Mutating a nanobody against a DUF7793 domain-containing protein

The starting design is a nanobody that lies against its target, a DUF7793 domain-containing protein from Flavobacteriaceae, using its framework as well as its three CDR loops. The structures described here are computed, not measured, so every effect on binding is a prediction too.

Target sequence: MIKRAQNNFAEVWIENDILYFVYAPLENLSLKIAKNLLKLRLSIQNNKGYPILCDLREVIQADKEAMDYLAKEGSVQATAVALLVQYPHTKSTAQFYLSTSIPKVDTEVFEDKLKALEFLSNYPVKN

Starting nanobody: DVQLVESGGGLVQAGGSLRLSCAASGFTFSSYYMYWGRQAPGKGREWVSGINPDSSDTAYAKSVKGRFTISRDNAKNTLYLQMNNLKPEDTALYYCARDLRPDSHRPYWGQGTQVTVSS

Structure prediction before any mutation:
């Protein structure tokens, strides 16, 4: 059975022990939105840690405090994060996130979905 | 409507090979990323391998890399998994899966085919 949830900002689901986190089109990822989405993600994880495929391709920009929140509190119940980007500016934003907010879990940036999934396959679900 | 039917499983000795097939219908197969997953007894499902629509890129879980090969034939709507140098820990129900799109509410995967590797 696939666990799934969504709202106006993202859809999240778990398949093959990978959590997929796909942002809707967003001009700006604010702290308020980041907190809302953490609750959404945690609602389907049944207190287990998952490797996360985080699809940022539709996010234009993000507030620094939202990025800091995601790197710290937003890393709860994550065993690793693959950030999927598509354009130079979303790639630059993701690299800025890695260098300045210092996420608590292994986090890498990918333009290739299959390489992102391959990276995540090295991180098992944790109880 | 959407159907994925796996075949090719069976009992094989360690070191042996099997080729799994997945026949797809009810959707535009050539437009989707496709995956193989497996579920060992008493364990959760794990991702095994993936392939993009035109076969230009493939990826594998560390535990099978170098031993398993994913491929597809878009003209026949069929996904394949060539499994070489099989080990007892590869024993599982193997299933194919279509990539779950954001606008989809149900996963699409088949019933699976059993692979049992004896020592």
């Amino acid at each position: 059975m696939i666990k799934r949830a969504q709202n106006n900002f993202a859809e999240v689901w778990i398949e093959n022990d990978i959590l997929y986190f796909v942002y809707a089109p967003l001009e700006n990822l604010s702290l308020k939105i980041a907190k809302n989405l953490l609750k959404l993600r945690l609602s389907i994880q049944n207190n287990k840690g998952y490797p996360i495929l985080c699809d940022l391709r539709e996010v234009i920009q993000a507030d620094k405090e939202a990025m800091d929140y995601l790197a710290k509190e937003g890393s709860v119940q994550a065993t690793a994060v693959a950030l999927l980007v598509q354009y130079p500016h979303t790639k630059s934003t993701a690299q800025f996130y890695l260098s300045t907010s210092i996420p608590k879990v292994d986090t890498e940036v990918f333009e290739d979905k299959l390489k992102a999934l391959e990276f995540l396959s090295n991180y098992p679900v944790k109880n | 409507d959407v159907q994925l039917v796996e075949s090719g499983g069976g009992l094989v000795q360690a070191g042996g090979s099997l080729r799994l097939s997945c026949a797809a219908s009810g959707f535009t197969f050539s437009s989707y990323y496709m995956y193989w997953g497996r579920q060992a007894p008493g364990k959760g499902r794990e991702w095994v391998s993936g392939i993009n629509p035109d076969s230009s890129d493939t990826a594998y879980a560390k535990s099978v890399k170098g031993r398993f090969t994913i491929s597809r034939d878009n003209a026949k709507n069929t996904l394949y998994l060539q499994m070489n140098n099989l080990k007892p820990e590869d024993t599982a129900l193997y299933y194919c899966a279509r990539d779950l799109r954001p606008d989809s509410h149900r996963p699409y995967w088949g019933q699976g085919t059993q692979v049992t590797v004896s020592s």

Numbering runs sequentially along each chain and follows no antibody scheme. The binder's Tyr33, Tyr35, Trp47 and Ala59 cover a target helix around Leu114 and Leu117, while binder Asp99 and Lys65 form salt bridges with Lys113 and Glu118 of that helix. Binder Leu100, Tyr95 and Trp109 reach a second patch, around the target's Trp13, Glu15 and Asn16.

The first candidate carries R98S, replacing a CDR3 arginine that has no stable contact with the target. Predicted binding is essentially unchanged, and the starting design remains the running best. The serine only grazes target Glu15. Elsewhere, binder Arg45 gains a backbone hydrogen bond with target Asp17 while some packing on target Trp13 and Glu15 is lost, changes that may offset one another.

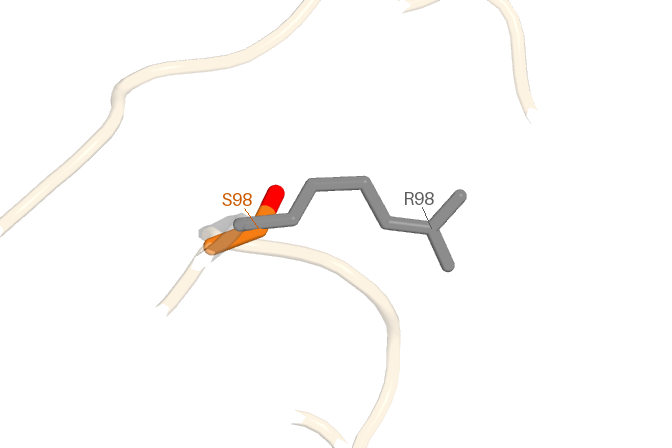
R98S is shown with the old side chain gray and the new one orange; target residues, blue in close-ups, are too distant to appear here. The close-ups each come from a single predicted structure, whose polar contacts are dashed; the description keeps to bonds found in a majority of the models.

In CDR2, Asp57 rests on target Leu114 and pairs with Lys115, but also sits near the negative charge of target Asp112. With D57N, predicted affinity is about the same, so aspartate stays. Asparagine keeps the Leu114 contact and hydrogen-bonds to Asp112. Relief from repulsion plausibly balances the lost salt bridge.

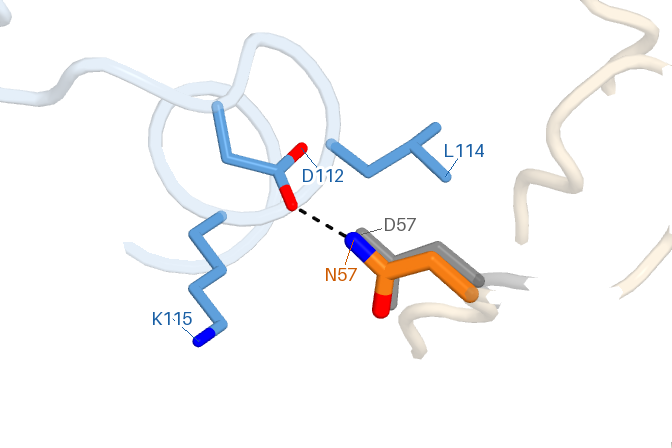
D57N is shown with target Asp112, Leu114 and Lys115.

H105Y puts a larger ring in place of a CDR3 histidine that has no consistent target partner at this stage. Predicted binding is reduced, and the mutation is dropped. The complex cannot be modeled reliably, so no contacts are available to explain the loss.

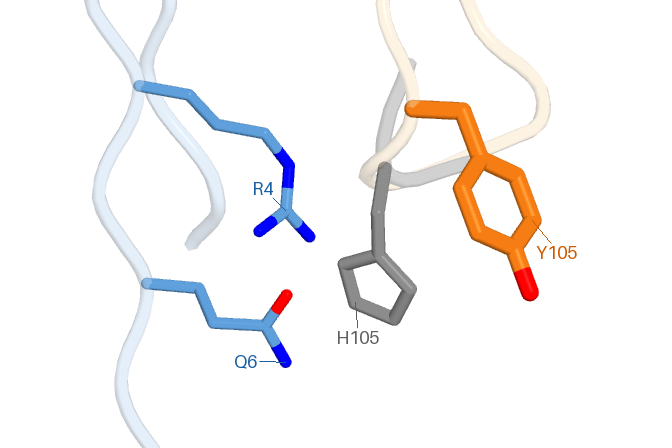
H105Y is shown with target Arg4 and Gln6.

D57S returns to the aspartate lying among target Asp112, Leu114 and Lys115. Predicted affinity is higher, and this candidate becomes the running best. Serine hydrogen-bonds to Asp112 and gives up the other two contacts, while binder Trp47 leaves target Ile18. Since asparagine also removes the charge and makes such a bond, serine's smaller size probably matters.

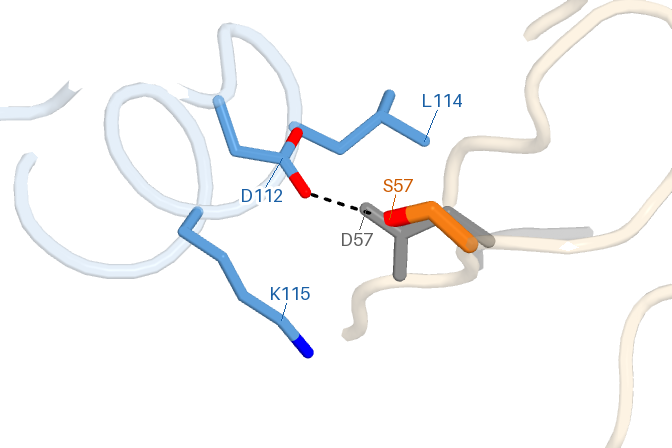
D57S appears beside target Asp112, Leu114 and Lys115.

D99W replaces the CDR3 aspartate that pairs with target Lys113. Predicted affinity is far lower, and Asp99 is retained. No dependable binding arrangement emerges for the mutant. Losing the salt bridge and forcing in a bulky ring could both contribute.

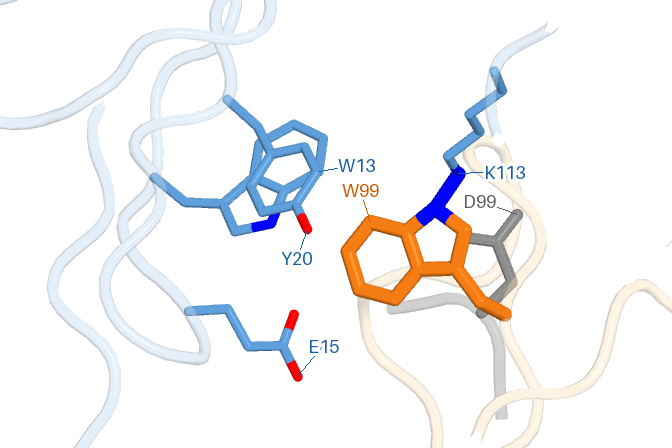
D99W is shown with target Trp13, Glu15, Tyr20 and Lys113.

The neighboring Leu100 lies against Trp13 on a target strand. L100R improves predicted binding and joins D57S in the running best. Arginine still touches Trp13 and adds a salt bridge to target Glu11, which appears to outweigh its proximity to the positive target Arg4. At target Asn16, binder Arg45 gains a contact and binder Tyr95 loses its hydrogen bond.

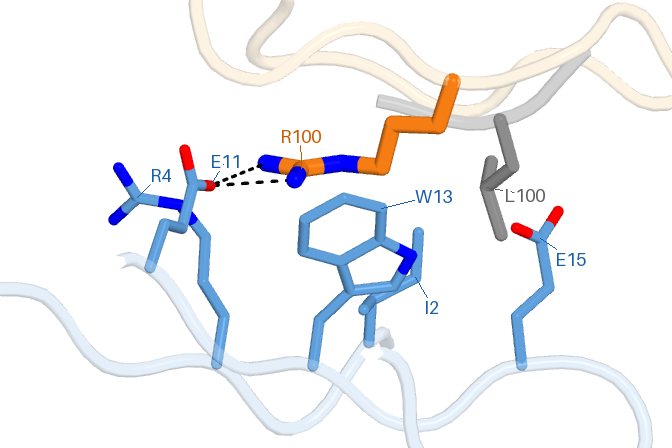
L100R is shown with target Ile2, Arg4, Glu11, Trp13 and Glu15.

R100W exchanges that arginine, with its contacts to target Glu11 and Trp13, for a large aromatic residue. The result is lower predicted affinity, so arginine stays. Tryptophan lies against target Trp13 and Tyr20, and binder Tyr33 and His105 gain contacts too. The added packing apparently cannot make up for the charged group.

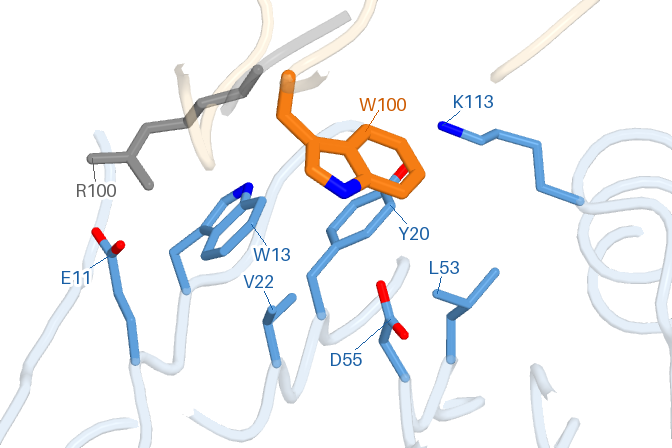
R100W appears among target Glu11, Trp13, Tyr20, Val22, Leu53, Asp55 and Lys113.

The next candidate, S57Y, alters the serine that hydrogen-bonds to target Asp112. Predicted binding is sharply reduced, and the candidate is set aside. Its placement on the target is uncertain, but a reasonable inference is that the ring is too large for this site.

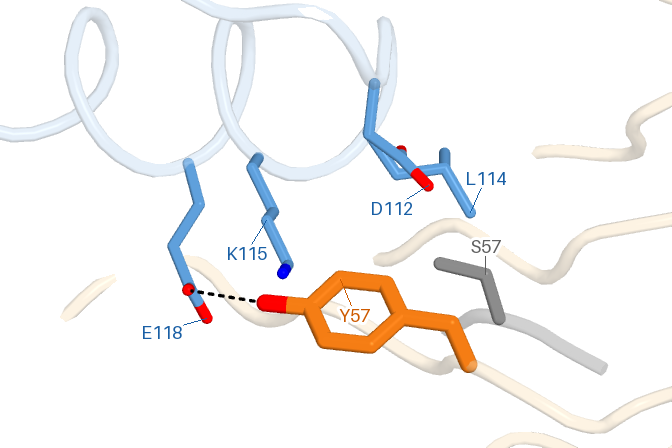
S57Y is shown with target Asp112, Leu114, Lys115 and Glu118.

S57M replaces the same hydrogen-bonding serine with a flexible, nonpolar side chain. Predicted affinity is lower, and Ser57 remains. Methionine leans on target Lys115 but makes no hydrogen bond to Asp112. Taken together, these variants suggest a preference for a small, neutral, polar residue.

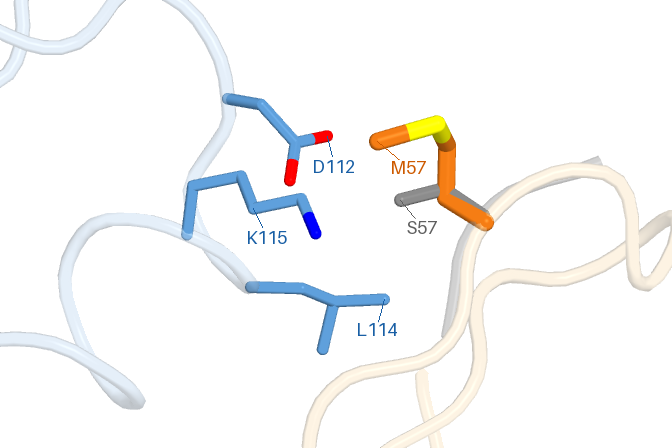
S57M is shown with target Asp112, Leu114 and Lys115.

Next along CDR2, Thr58 makes a backbone hydrogen bond to target Lys115. T58W leaves predicted binding about the same and is not adopted. The bond persists, probably because it needs no particular side chain, although binder Trp109 loses its packing against target Glu15.

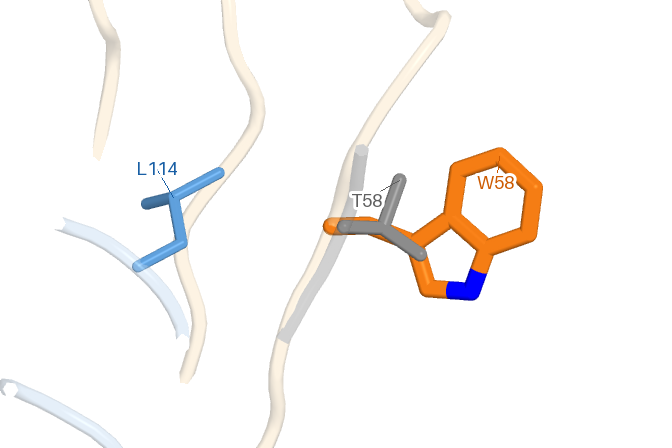
T58W appears beside target Leu114.

R100K keeps the positive charge of the arginine that pairs with target Glu11, touches Trp13 and lies near Arg4. Predicted binding is reduced, so the running best keeps arginine. Lysine makes the same kinds of contact, and binder Tyr95 even regains its hydrogen bond to target Asn16, so the contacts do not explain the loss. Arginine's flat guanidinium group may simply fit the carboxylate and ring better.

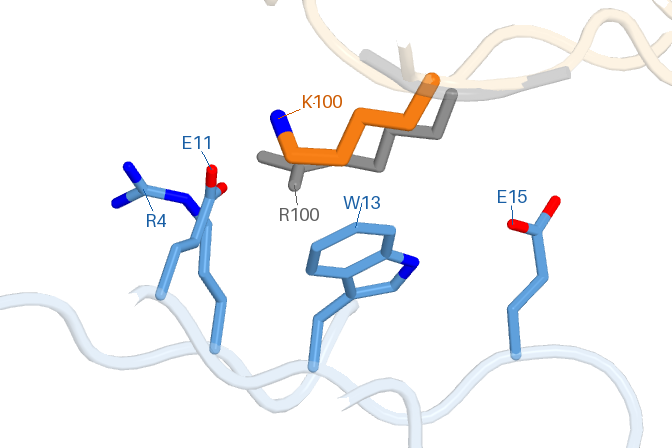
R100K is shown with target Arg4, Glu11, Trp13 and Glu15.

P107L changes a CDR3 proline that makes no lasting contact with the target. Predicted affinity is higher, and the mutation is carried forward. Leucine settles against target Glu15, and the nanobody shifts its position. Binder Tyr33 now touches target Lys113, binder Tyr35 hydrogen-bonds to that lysine, and binder Lys62 gains a backbone hydrogen bond with target Ser121. In exchange, binder Tyr35 and Arg45 leave target Leu117 and Asn16, respectively. Binder Arg100 also no longer sits near target Arg4. The gain may owe as much to this resettling, perhaps allowed by removing the rigid proline, as to leucine's own contact.

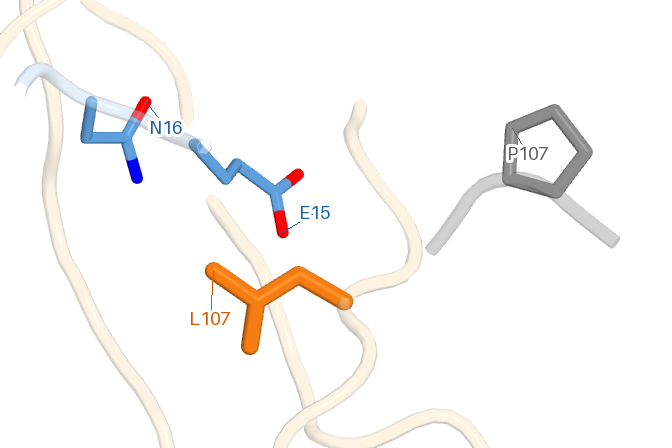
P107L is shown with target Glu15 and Asn16, with the earlier binder superimposed on the new pose.

In the shifted complex, it is CDR3 Arg106 that pairs with target Glu11 and lies on Trp13, near Arg4. With R106K, predicted binding is practically unchanged, and arginine is kept. Lysine reproduces these contacts, though binder Leu107 loses touch with target Glu15. Either long, positive side chain seems adequate here.

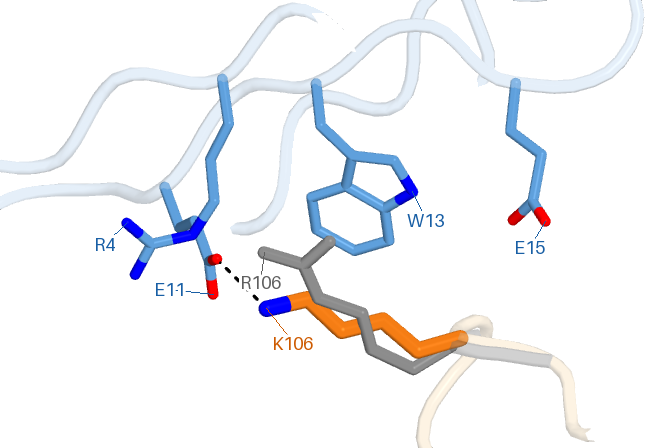
R106K is shown with target Arg4, Glu11, Trp13 and Glu15.

R106G removes the side chain that reaches target Glu11 and Trp13. Predicted affinity is much lower, and the running best stands. Glycine merely brushes target Ile2 and Glu15. Binder Arg100 takes over the vacated contacts and Tyr35 returns to target Leu117, but hydrogen bonds to target Lys113, Glu118 and Ser121 disappear. A long, positive residue at position 106 therefore seems to support the wider arrangement.

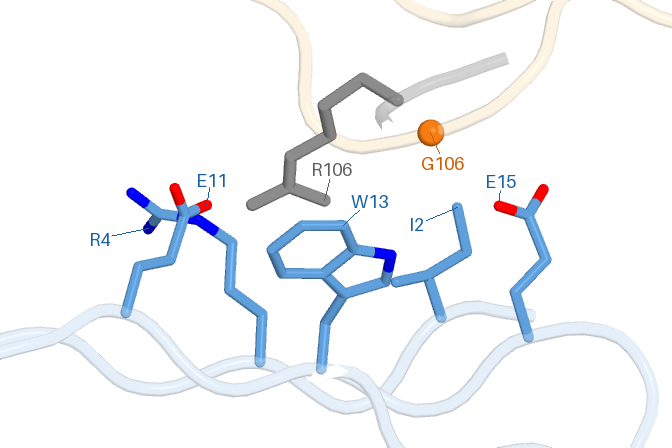
R106G appears with target Ile2, Arg4, Glu11, Trp13 and Glu15.

T58I places a branched, nonpolar residue at the threonine whose backbone bonds to target Lys115. There is little change in predicted affinity, and threonine stays. The backbone bond again survives, consistent with a tolerant position, and binder Arg45 gains a hydrogen bond to target Asn16.

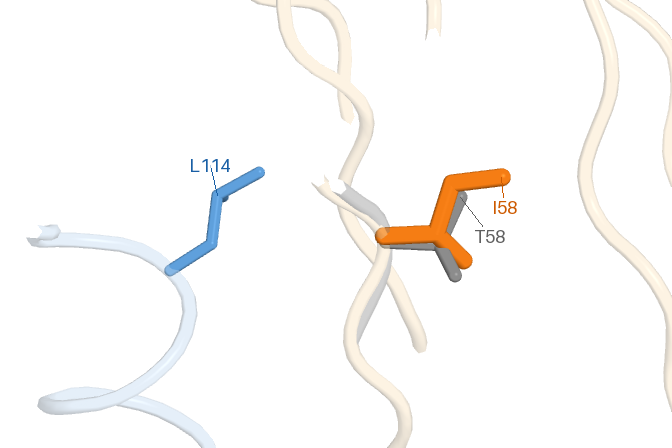
T58I is shown beside target Leu114.

The best design overall combines D57S, L100R and P107L, and its predicted affinity is far higher than that of the starting design.

Final nanobody: DVQLVESGGGLVQAGGSLRLSCAASGFTFSSYYMYWGRQAPGKGREWVSGINPDSSSTAYAKSVKGRFTISRDNAKNTLYLQMNNLKPEDTALYYCARDRRPDSHRLYWGQGTQVTVSS

Its interface is modeled with confidence. Within CDR3, Asp103 forms a salt bridge with target Arg57, and Ser104 makes a backbone hydrogen bond to target Lys113. Binder His105 now lies against target Trp13 and Tyr20 and hydrogen-bonds to Asp55.

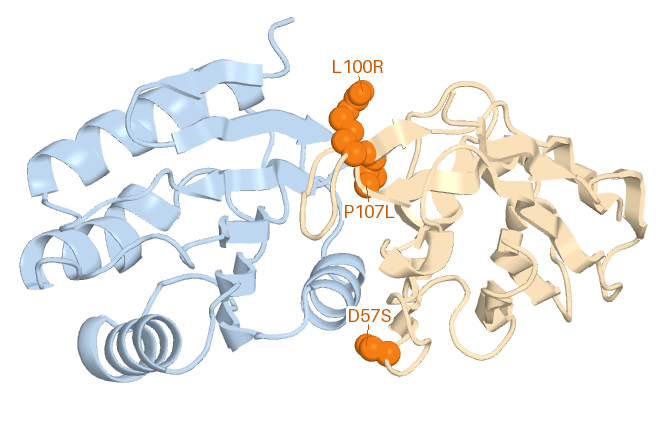
The final complex is shown with the target pale blue, the binder pale orange and the mutated side chains as orange spheres.

The predictions favor a binder that covers the target helix with the aromatic side chains of Tyr33, Tyr35 and Trp47, and meets its charges with an acid at position 99 for Lys113 and a base at position 65 for Glu118. Binder position 57 does best with a small, neutral hydrogen-bonding partner for target Asp112, whereas position 58 works through its backbone and tolerates larger side chains.

On the target's strands, the predictions favor a long, positive residue at binder position 106 to engage Glu11 and Trp13, and leucine over proline at position 107 beside Glu15. Arginine is the best residue tried at binder position 100, although that comparison precedes the shift and it has no steady contact in the final model. The changes to avoid are bulky or nonpolar residues at 57, tryptophan at 99, tryptophan or lysine at 100, tyrosine at 105 and removal of the side chain at 106.